The target is a DUF2867 domain-containing protein from Pseudomonadota.

Target sequence: MVDRHAGPRVVPVPVSSEVLTSFQRIDFADAYEAPCCQADIGVEEAYWAVFGAEPTWVQWLMRVRGLIAVRLGLAHPFNSPRMLSGGIPLFQPGLRVGPFTVQSVSATELIVGDDDKHLNFRISCLKTPRDGQAFITLSTVVQIHNRLGHVYMFIVKPFHRFIAPFMVRRAMIQGRL

Starting minibinder sequence: SFDELDRRLYSIMLYLQKEAVENAIKNGKSEEEIQAKKDEVEEFKEFYAYMRAQGYSLLQFLF

This is the structural model for those sequences.
């Protein structure tokens, strides 16, 4: 039995992920892999299990960081997603789900992200079967354009080190993955 | 010191979350909503302890 309290495993971005073809140059990448309780979980459901019910304190940290980012000239719009019956947003290319735009969706992979003048980024939720069990890998890739993009990534790295794996672990413990 | 400021930030954030639990009770929110807020309090405490054990602080998310 996988220890669901240990959190996700740090892995390389899967070679099968379409997210690796997003940019000619990738300046930052990370990935977190977690098993799912449900072998038939959809990629949209898995993504929303991780990001769809943020604790209030995470929201506060992100809001404070957003204020710092605005002082640096970075754009961070947030949109309330269009919700489907059952509480999962509509994931359709071009629609915004929270702070991110849906770039592509397939049976096995959801990719969201945005491009701006400082950096481009993509977040991938990839479902892979392994020994009859579903695994979800959340990958982030970033292409940085300028010095302000590098400053922004410096600020964001602690979030990727701690908040992202925390949110995955939380979803695992709550049985939502 | 930096550690004292970090513990103060932690204490403030913890207090605000506990107050949200009390307000949910006062406002007659459902047991599910109240429990969700209580779970957030415990999650935040666990997160802070884990992060500190790794040598990191809440202030590093702001600077």
């Amino acid at each position: 039995m996988v220890d669901r309290h240990a959190g996700p495993r740090v892995v390389p971005v899967p070679v099968s992920s379409e997210v690796l073809t997003s940019f000619q140059r990738i300046d930052f990448a990370d990935a977190y892999e977690a098993p799912c309780c449900q072998a038939d979980i959809g990629v949209e459901e898995a993504y929303w299990a991780v990001f769809g019910a943020e604790p209030t304190w995470v929201q506060w940290l992100m809001r404070v960081r957003g204020l710092i980012a605005v002082r640096l000239g970075l754009a961070h719009p947030f949109n309330s997603p269009r919700m489907l019956s059952g509480g999962i947003p509509l994931f359709q290319p071009g629609l915004r789900v929270g702070p991110f735009t849906v770039q592509s969706v397939s049976a096995t992979e959801l990719i969201v992200g945005d491009d701006d003048k400082h950096l481009n980024f993509r977040i991938s939720c990839l479902k892979t079967p392994r020994d009859g069990q579903a695994f979800i890998t959340l990958s982030t890739v970033v292409q940085i354009h300028n010095r302000l993009g590098h400053v922004y990534m410096f600020i964001v790295k602690p979030f990727h080190r701690f908040i992202a794996p925390f949110m995955v672990r939380r979803a695992m413990i709550q049985g939502r993955l | 010191s930096f550690d004292e400021l970090d513990r103060r930030l932690y204490s403030i954030m913890l207090y605000l979350q506990k107050e949200a639990v009390e307000n949910a009770i006062k406002n007659g929110k459902s047991e599910e909503e109240i429990q969700a807020k209580k779970d957030e309090v415990e999650e935040f405490k666990e997160f802070y302890a884990y992060m500190r054990a790794q040598g990191y602080s809440l202030l590093q998310f702001l600077f």

All structures and outcomes here were predicted by computation, and none was measured in a laboratory.

## Met51 to Phe

Binder Met51, in helix 2, lay against target Phe162 and was changed to Phe. The variant underperformed the starting design in silico and was dropped. The new ring still met only Phe162, so its extra bulk and rigidity probably suited that spot less well than flexible methionine.

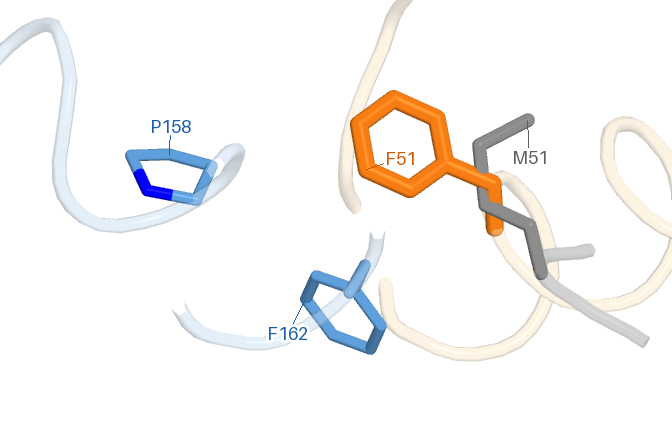
Met51 to Phe near target Pro158 and Phe162, with the old side chain gray, the new one orange and target residues blue. Throughout, dashed lines are the polar contacts of just the one model drawn; the description keeps to bonds found in a majority of the models.

## Glu43 to Asp and Phe44 to Ile

Both substitutions fell in binder helix 2, where Glu43 formed a salt bridge with target Arg170 and a hydrogen bond to target Gln174, and Phe44 touched target Trp57. The calculation strongly disfavored the pair, and neither was kept. The binder could not be placed reliably, leaving no contacts to read and no way to divide the blame from this variant alone.

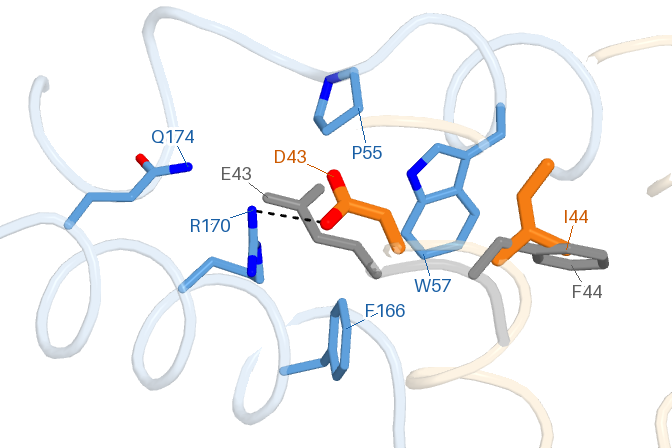
Glu43 to Asp and Phe44 to Ile, with target Trp57, Arg170 and Gln174.

## Glu40 to Ile and Phe61 to His

Glu40, in binder helix 2, touched target Pro55 and hydrogen-bonded to target Thr56, including its backbone. Phe61, in helix 3, sat among target Pro158, Phe159, Phe162 and Ile163. Replacing both was predicted to be harmful, so the starting design remained the running best.

Ile40 retained Pro55 but lost the hydrogen bonds. His61 exchanged Phe162 for target Leu61, and binder Tyr56 picked up Pro158. The missing bonds or a more polar ring in a hydrophobic patch could each explain the result.

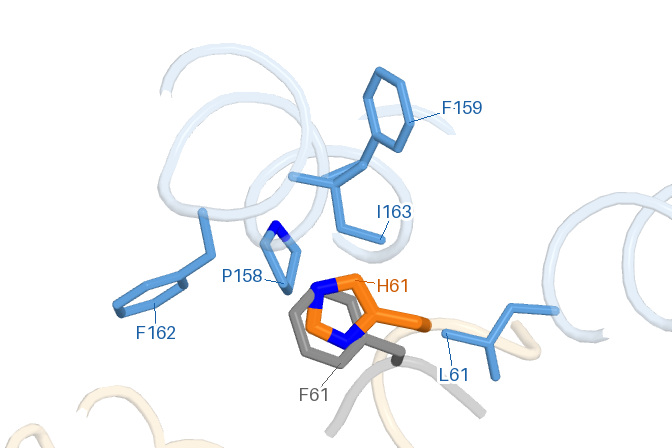
Phe61 to His among target Leu61, Pro158, Phe159, Phe162 and Ile163.

## Glu43 to Asp

Binder Glu43, the partner of target Arg170 and Gln174, was now shortened to Asp on its own. This variant was expected to be a weaker binder than the starting design and was set aside. Asp43 held the salt bridge and touched target Phe166, while binder Phe61 gained target Arg65. However, the packing against Arg170 and the bond to Gln174 disappeared, suggesting that reach mattered as well as charge.

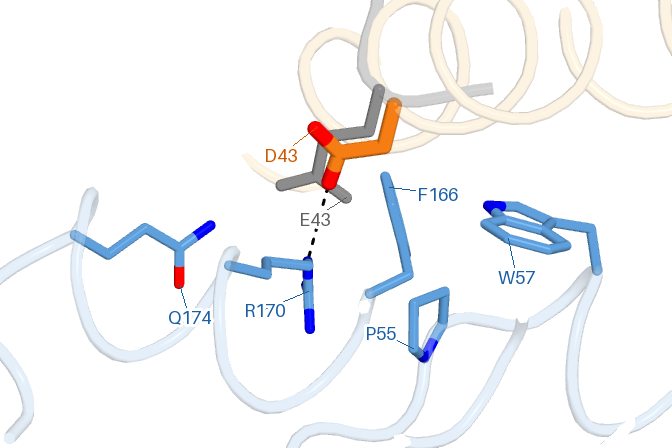
Glu43 to Asp beside target Phe166, Arg170 and Gln174.

## Leu58 to Thr

Leu58, in binder helix 3, only grazed target Leu61 before it became Thr. The substitution was predicted to be very harmful and was discarded. No dependable complex emerged, and so slight a contact does not explain so large a loss. Leucine may have supported the binder's own fold, which a small, polar, beta-branched residue could unsettle.

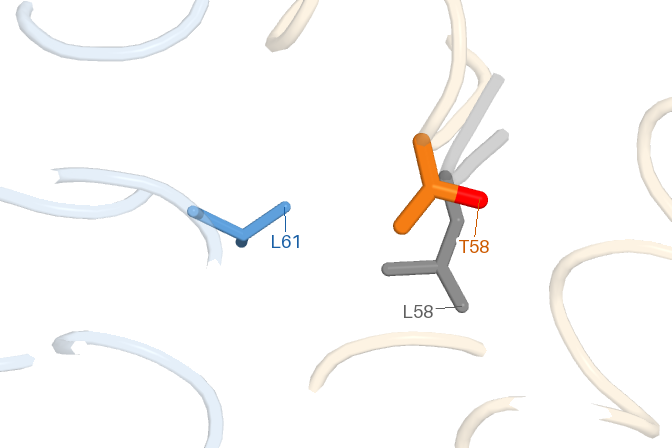
Leu58 to Thr near target Leu61.

## Gln17 to Leu

In binder helix 1, Gln17 rested on target Trp57 and was replaced by Leu. The variant outperformed the starting design in silico and became the running best. Leu17 kept Trp57 and added target Thr56 and Trp60. A nonpolar side chain probably covered the tryptophan rings better than an amide, which is costly to strip of water.

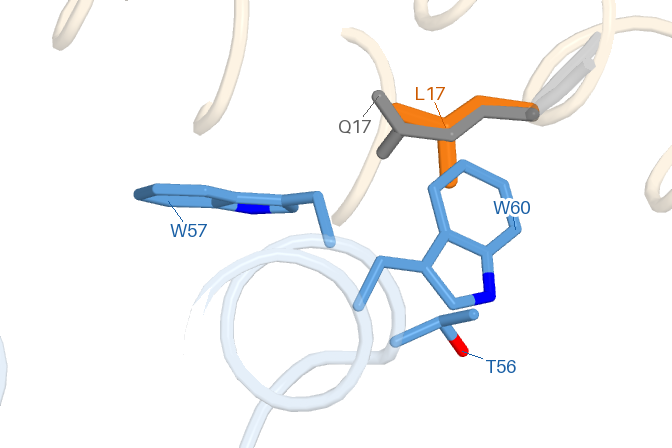
Gln17 to Leu with target Thr56, Trp57 and Trp60.

## Phe61 to Arg

Arg replaced binder Phe61, the helix 3 ring facing target Pro158, Phe159, Phe162 and Ile163. The result was expected to be a much weaker binder than the running best, and Phe stayed. The modelled placement was too uncertain to assign contacts. Burying a charge against this hydrophobic patch was the likely problem, consistent with the earlier variant containing His61.

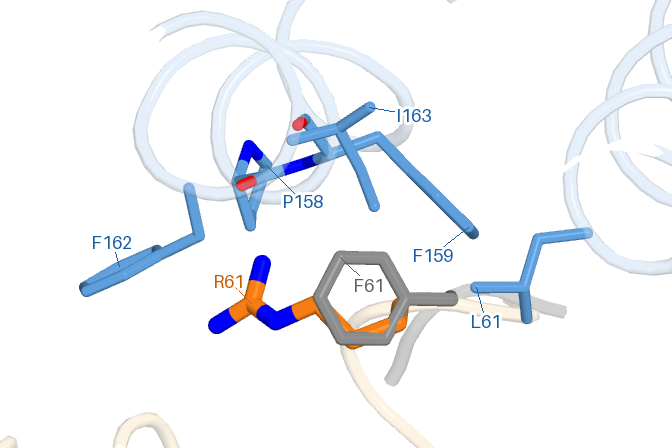
Phe61 to Arg with target Leu61, Pro158, Phe159, Phe162 and Ile163.

## Phe44 to Arg

Binder Phe44, which leaned on target Trp57 from helix 2, was changed to Arg. This variant underperformed badly in silico and was rejected. As with the pair containing Ile44, no trustworthy binding arrangement was found. Both results fit a need for an aromatic ring beside Trp57, although only Arg was tested alone.

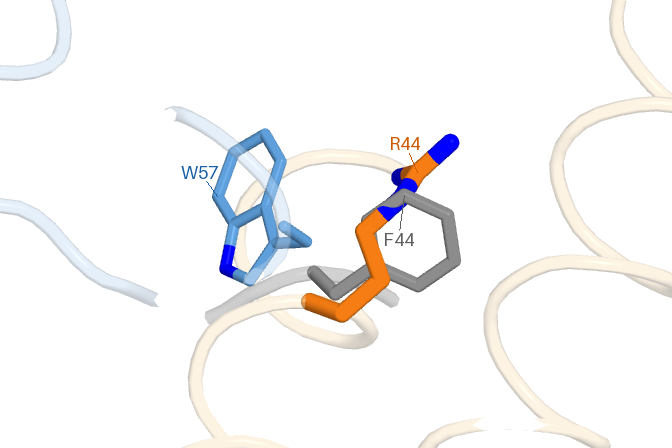
Phe44 to Arg next to target Trp57.

## Leu16 to Tyr

Tyr was introduced at Leu16, a binder helix 1 residue touching target Trp60. The substitution was predicted to be harmless but offered no clear gain, so Leu was retained. Tyr16 met the same tryptophan, suggesting that either large side chain supplied enough surface.

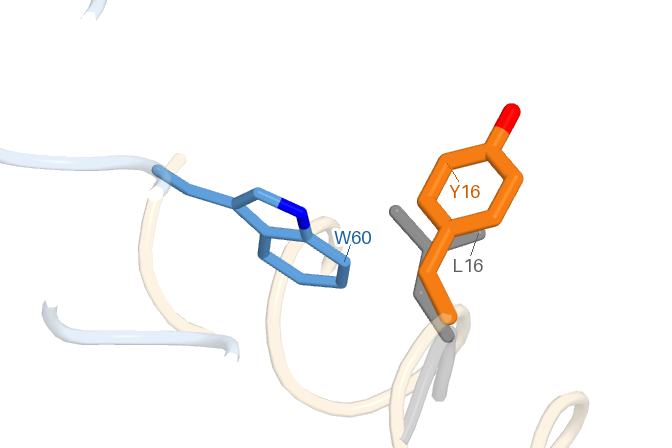
Leu16 to Tyr beside target Trp60.

## Glu19 to Lys and Gln60 to Tyr

Neither binder Glu19, in helix 1, nor Gln60, in helix 3, had a consistent target contact. The calculation favored the double substitution, and both changes joined Leu17 in the running best.

Lys19 remained out of contact, whereas Tyr60 reached target Pro158, Arg161 and Phe162, and binder Phe61 gave up Phe162. The new aromatic packing is a plausible cause, but neither substitution was isolated, and the charge reversal may also have contributed.

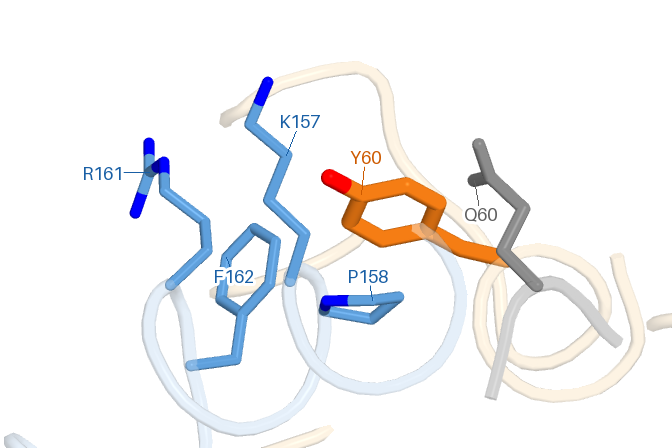
Gln60 to Tyr with target Lys157, Pro158, Arg161 and Phe162.

## Lys18 to Tyr

Lys18, in binder helix 1, had no regular partner on the target and was changed to Tyr. The variant ran about level with the running best in silico and was not adopted. Tyr18 found no partner either, so the ring was probably too far away to help.

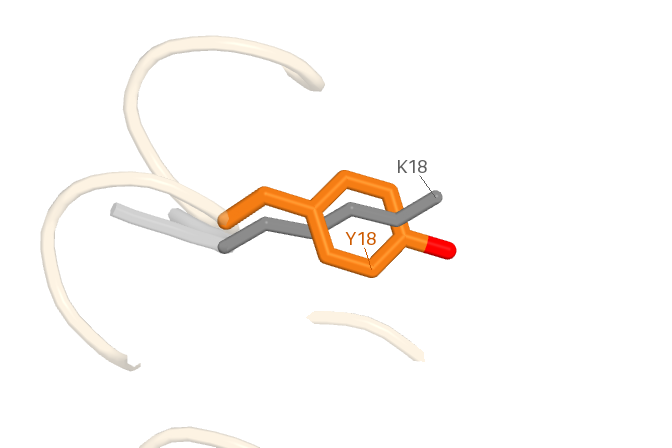
Lys18 to Tyr, with no target residue close enough to draw.

## Gln54 to Asn

Binder Gln54, in helix 2, touched target Phe162 in the running best and was shortened to Asn. The calculation disfavored this, and Gln stayed. Asn54 hydrogen-bonded to target Arg161 but left Phe162, while binder Tyr60 lost its contact with Arg161. The new bond apparently did not repay the lost packing.

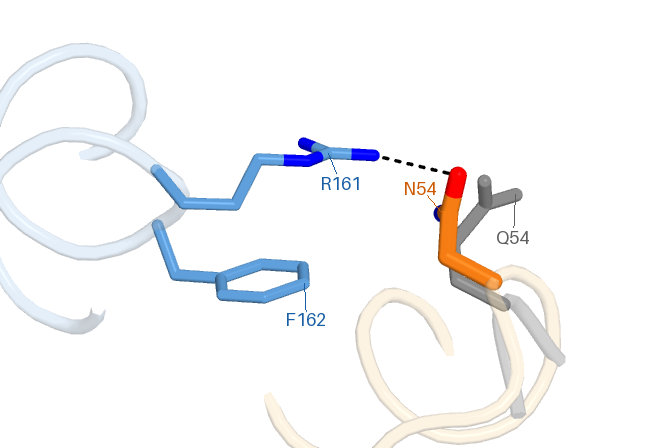
Gln54 to Asn near target Arg161 and Phe162.

## Lys37 to Ala

Lys37, in binder helix 2, made no lasting contact with the target and was trimmed to Ala. The predicted effect was neutral, leaving the running best unchanged. Ala37 also stayed clear of the target, which suggests that the lysine contributed little to the interface.

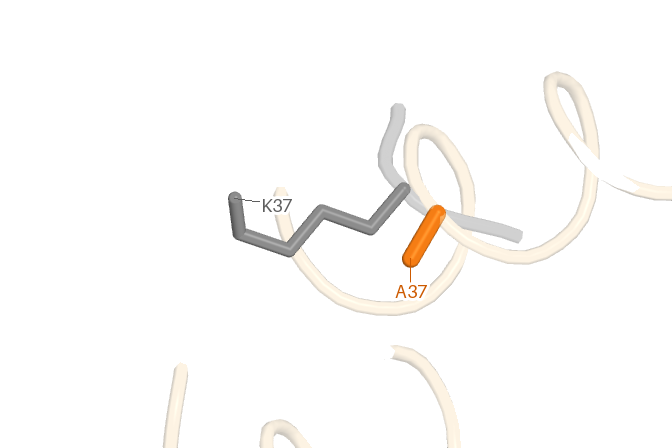
Lys37 to Ala, with no target residue within drawing range.

## Tyr56 to Met

Met replaced Tyr56, which touched target Phe162 from the loop between binder helices 2 and 3. A weaker binder was expected, and the variant was dropped. Met56 still reached Phe162, but binder Tyr60 lost both that residue and target Arg161. The loop's ring may have helped hold Tyr60 in position.

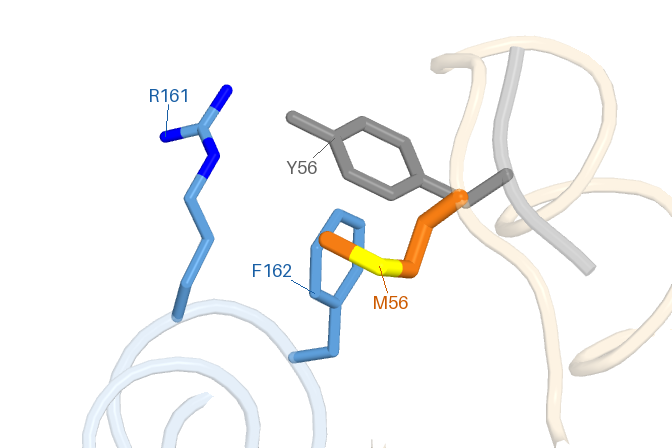
Tyr56 to Met beside target Arg161 and Phe162.

## Val41 to Ile and Ala49 to Pro

Val41 and Ala49 both lay in binder helix 2 without persistent target contacts. Together, their substitutions were heavily disfavored by the calculation, and neither was carried forward.

The new residues also stayed off the target. Elsewhere, binder Met51 and Tyr60 lost target Phe162, Tyr60 lost target Arg161, and binder Tyr56 gained target Pro158. Proline, which cannot donate a backbone hydrogen bond, may have distorted the helix, though Ile41 cannot be cleared of blame.

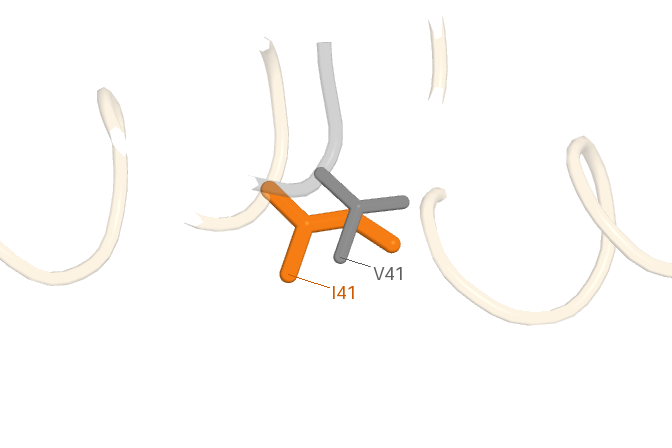
Val41 to Ile, with no target residue near enough to show.

## Ala20 to Ile

Ala20, in binder helix 1, had no stable contact with the target and was enlarged to Ile. Predicted to be helpful, this substitution entered the running best. Ile20 reached target Trp60, probably extending the hydrophobic surface that binder Leu16 and Leu17 presented one turn earlier.

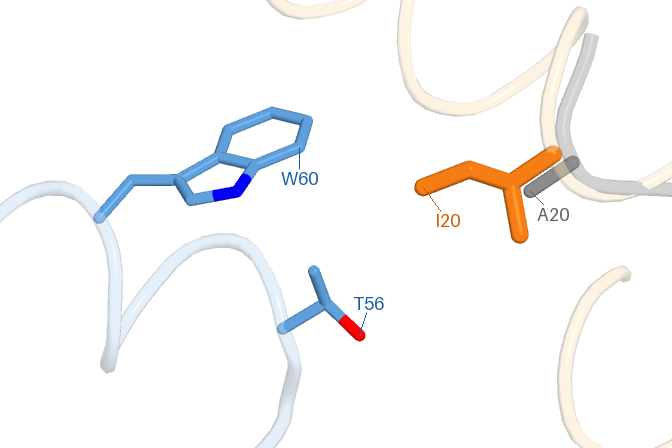
Ala20 to Ile near target Thr56 and Trp60.

## Phe47 to Ile

Binder Phe47, in helix 2, spanned target Trp57, Phe162, Ile163 and Phe166 before it was changed to Ile. The variant underperformed the running best by a wide margin in silico and was discarded.

Ile47 kept only Trp57, and binder Tyr60 lost Phe162. Binder Glu43, Tyr56 and Phe63 gained target Phe166, Pro158 and Ile155, respectively, without making up the loss. The broad ring seems to have bridged target helices that the shorter side chain could not.

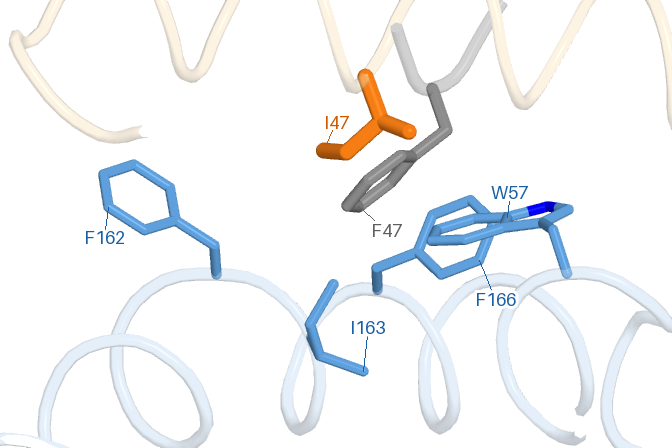
Phe47 to Ile among target Trp57, Phe162, Ile163 and Phe166.

## Tyr56 to Phe

Changing binder Tyr56 to Phe removed the hydroxyl from the loop residue lying against target Phe162. The calculation showed no clear preference, and Tyr was retained. Phe56 preserved the contact. Taken with the Met variant, this suggests that the ring mattered and the hydroxyl was dispensable.

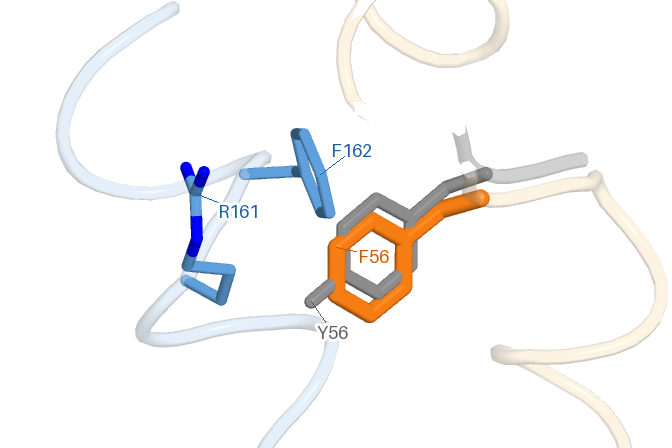
Tyr56 to Phe beside target Arg161 and Phe162.

## The final design

The best design carried Gln17 to Leu, Glu19 to Lys, Ala20 to Ile and Gln60 to Tyr. It far outperformed the starting design in silico, and its interface was predicted with confidence.

Final sequence: SFDELDRRLYSIMLYLLKKIVENAIKNGKSEEEIQAKKDEVEEFKEFYAYMRAQGYSLLYFLF

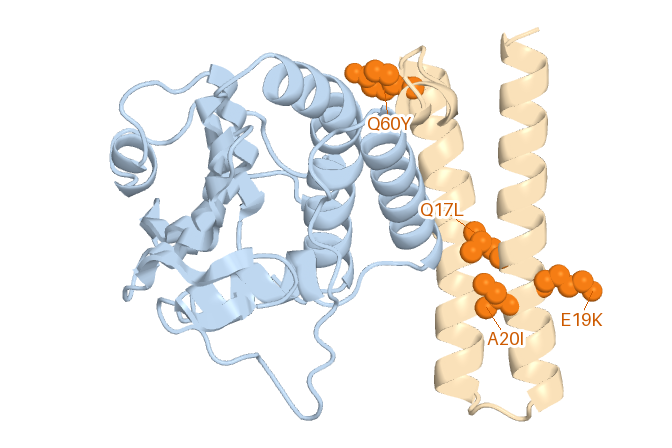
The final complex, with the target pale blue, the binder pale orange and side chains that differ from the start as orange spheres.

## What the predictions favored

The predictions favored broad hydrophobic coverage of target Trp57 and Trp60 and of the patch running from target Pro158 to Phe166. On the binder, that meant nonpolar side chains at 17 and 20 alongside Met13, and Leu or Tyr at 16. Phe was preferred at 44, 47 and 61, with Phe47 linking the two target regions. Around target Phe162, the preferred binder residues were Met51, Gln54 and an aromatic ring at 56, joined by the unvaried Tyr50 and by Tyr60, which was tested only together with Lys19.

At the polar edge, the calculation favored the full length of binder Glu43 against target Arg170. Binder Glu40 kept its hydrogen bonds to target Thr56, though their value was never isolated.

The predictions argued against Arg at binder positions 44 and 61, shorter side chains at 43, 47 and 54, and Phe at 51. Sparse target contact did not make a position safe to change: they also favored keeping binder Leu58 and, less certainly, keeping proline out of helix 2.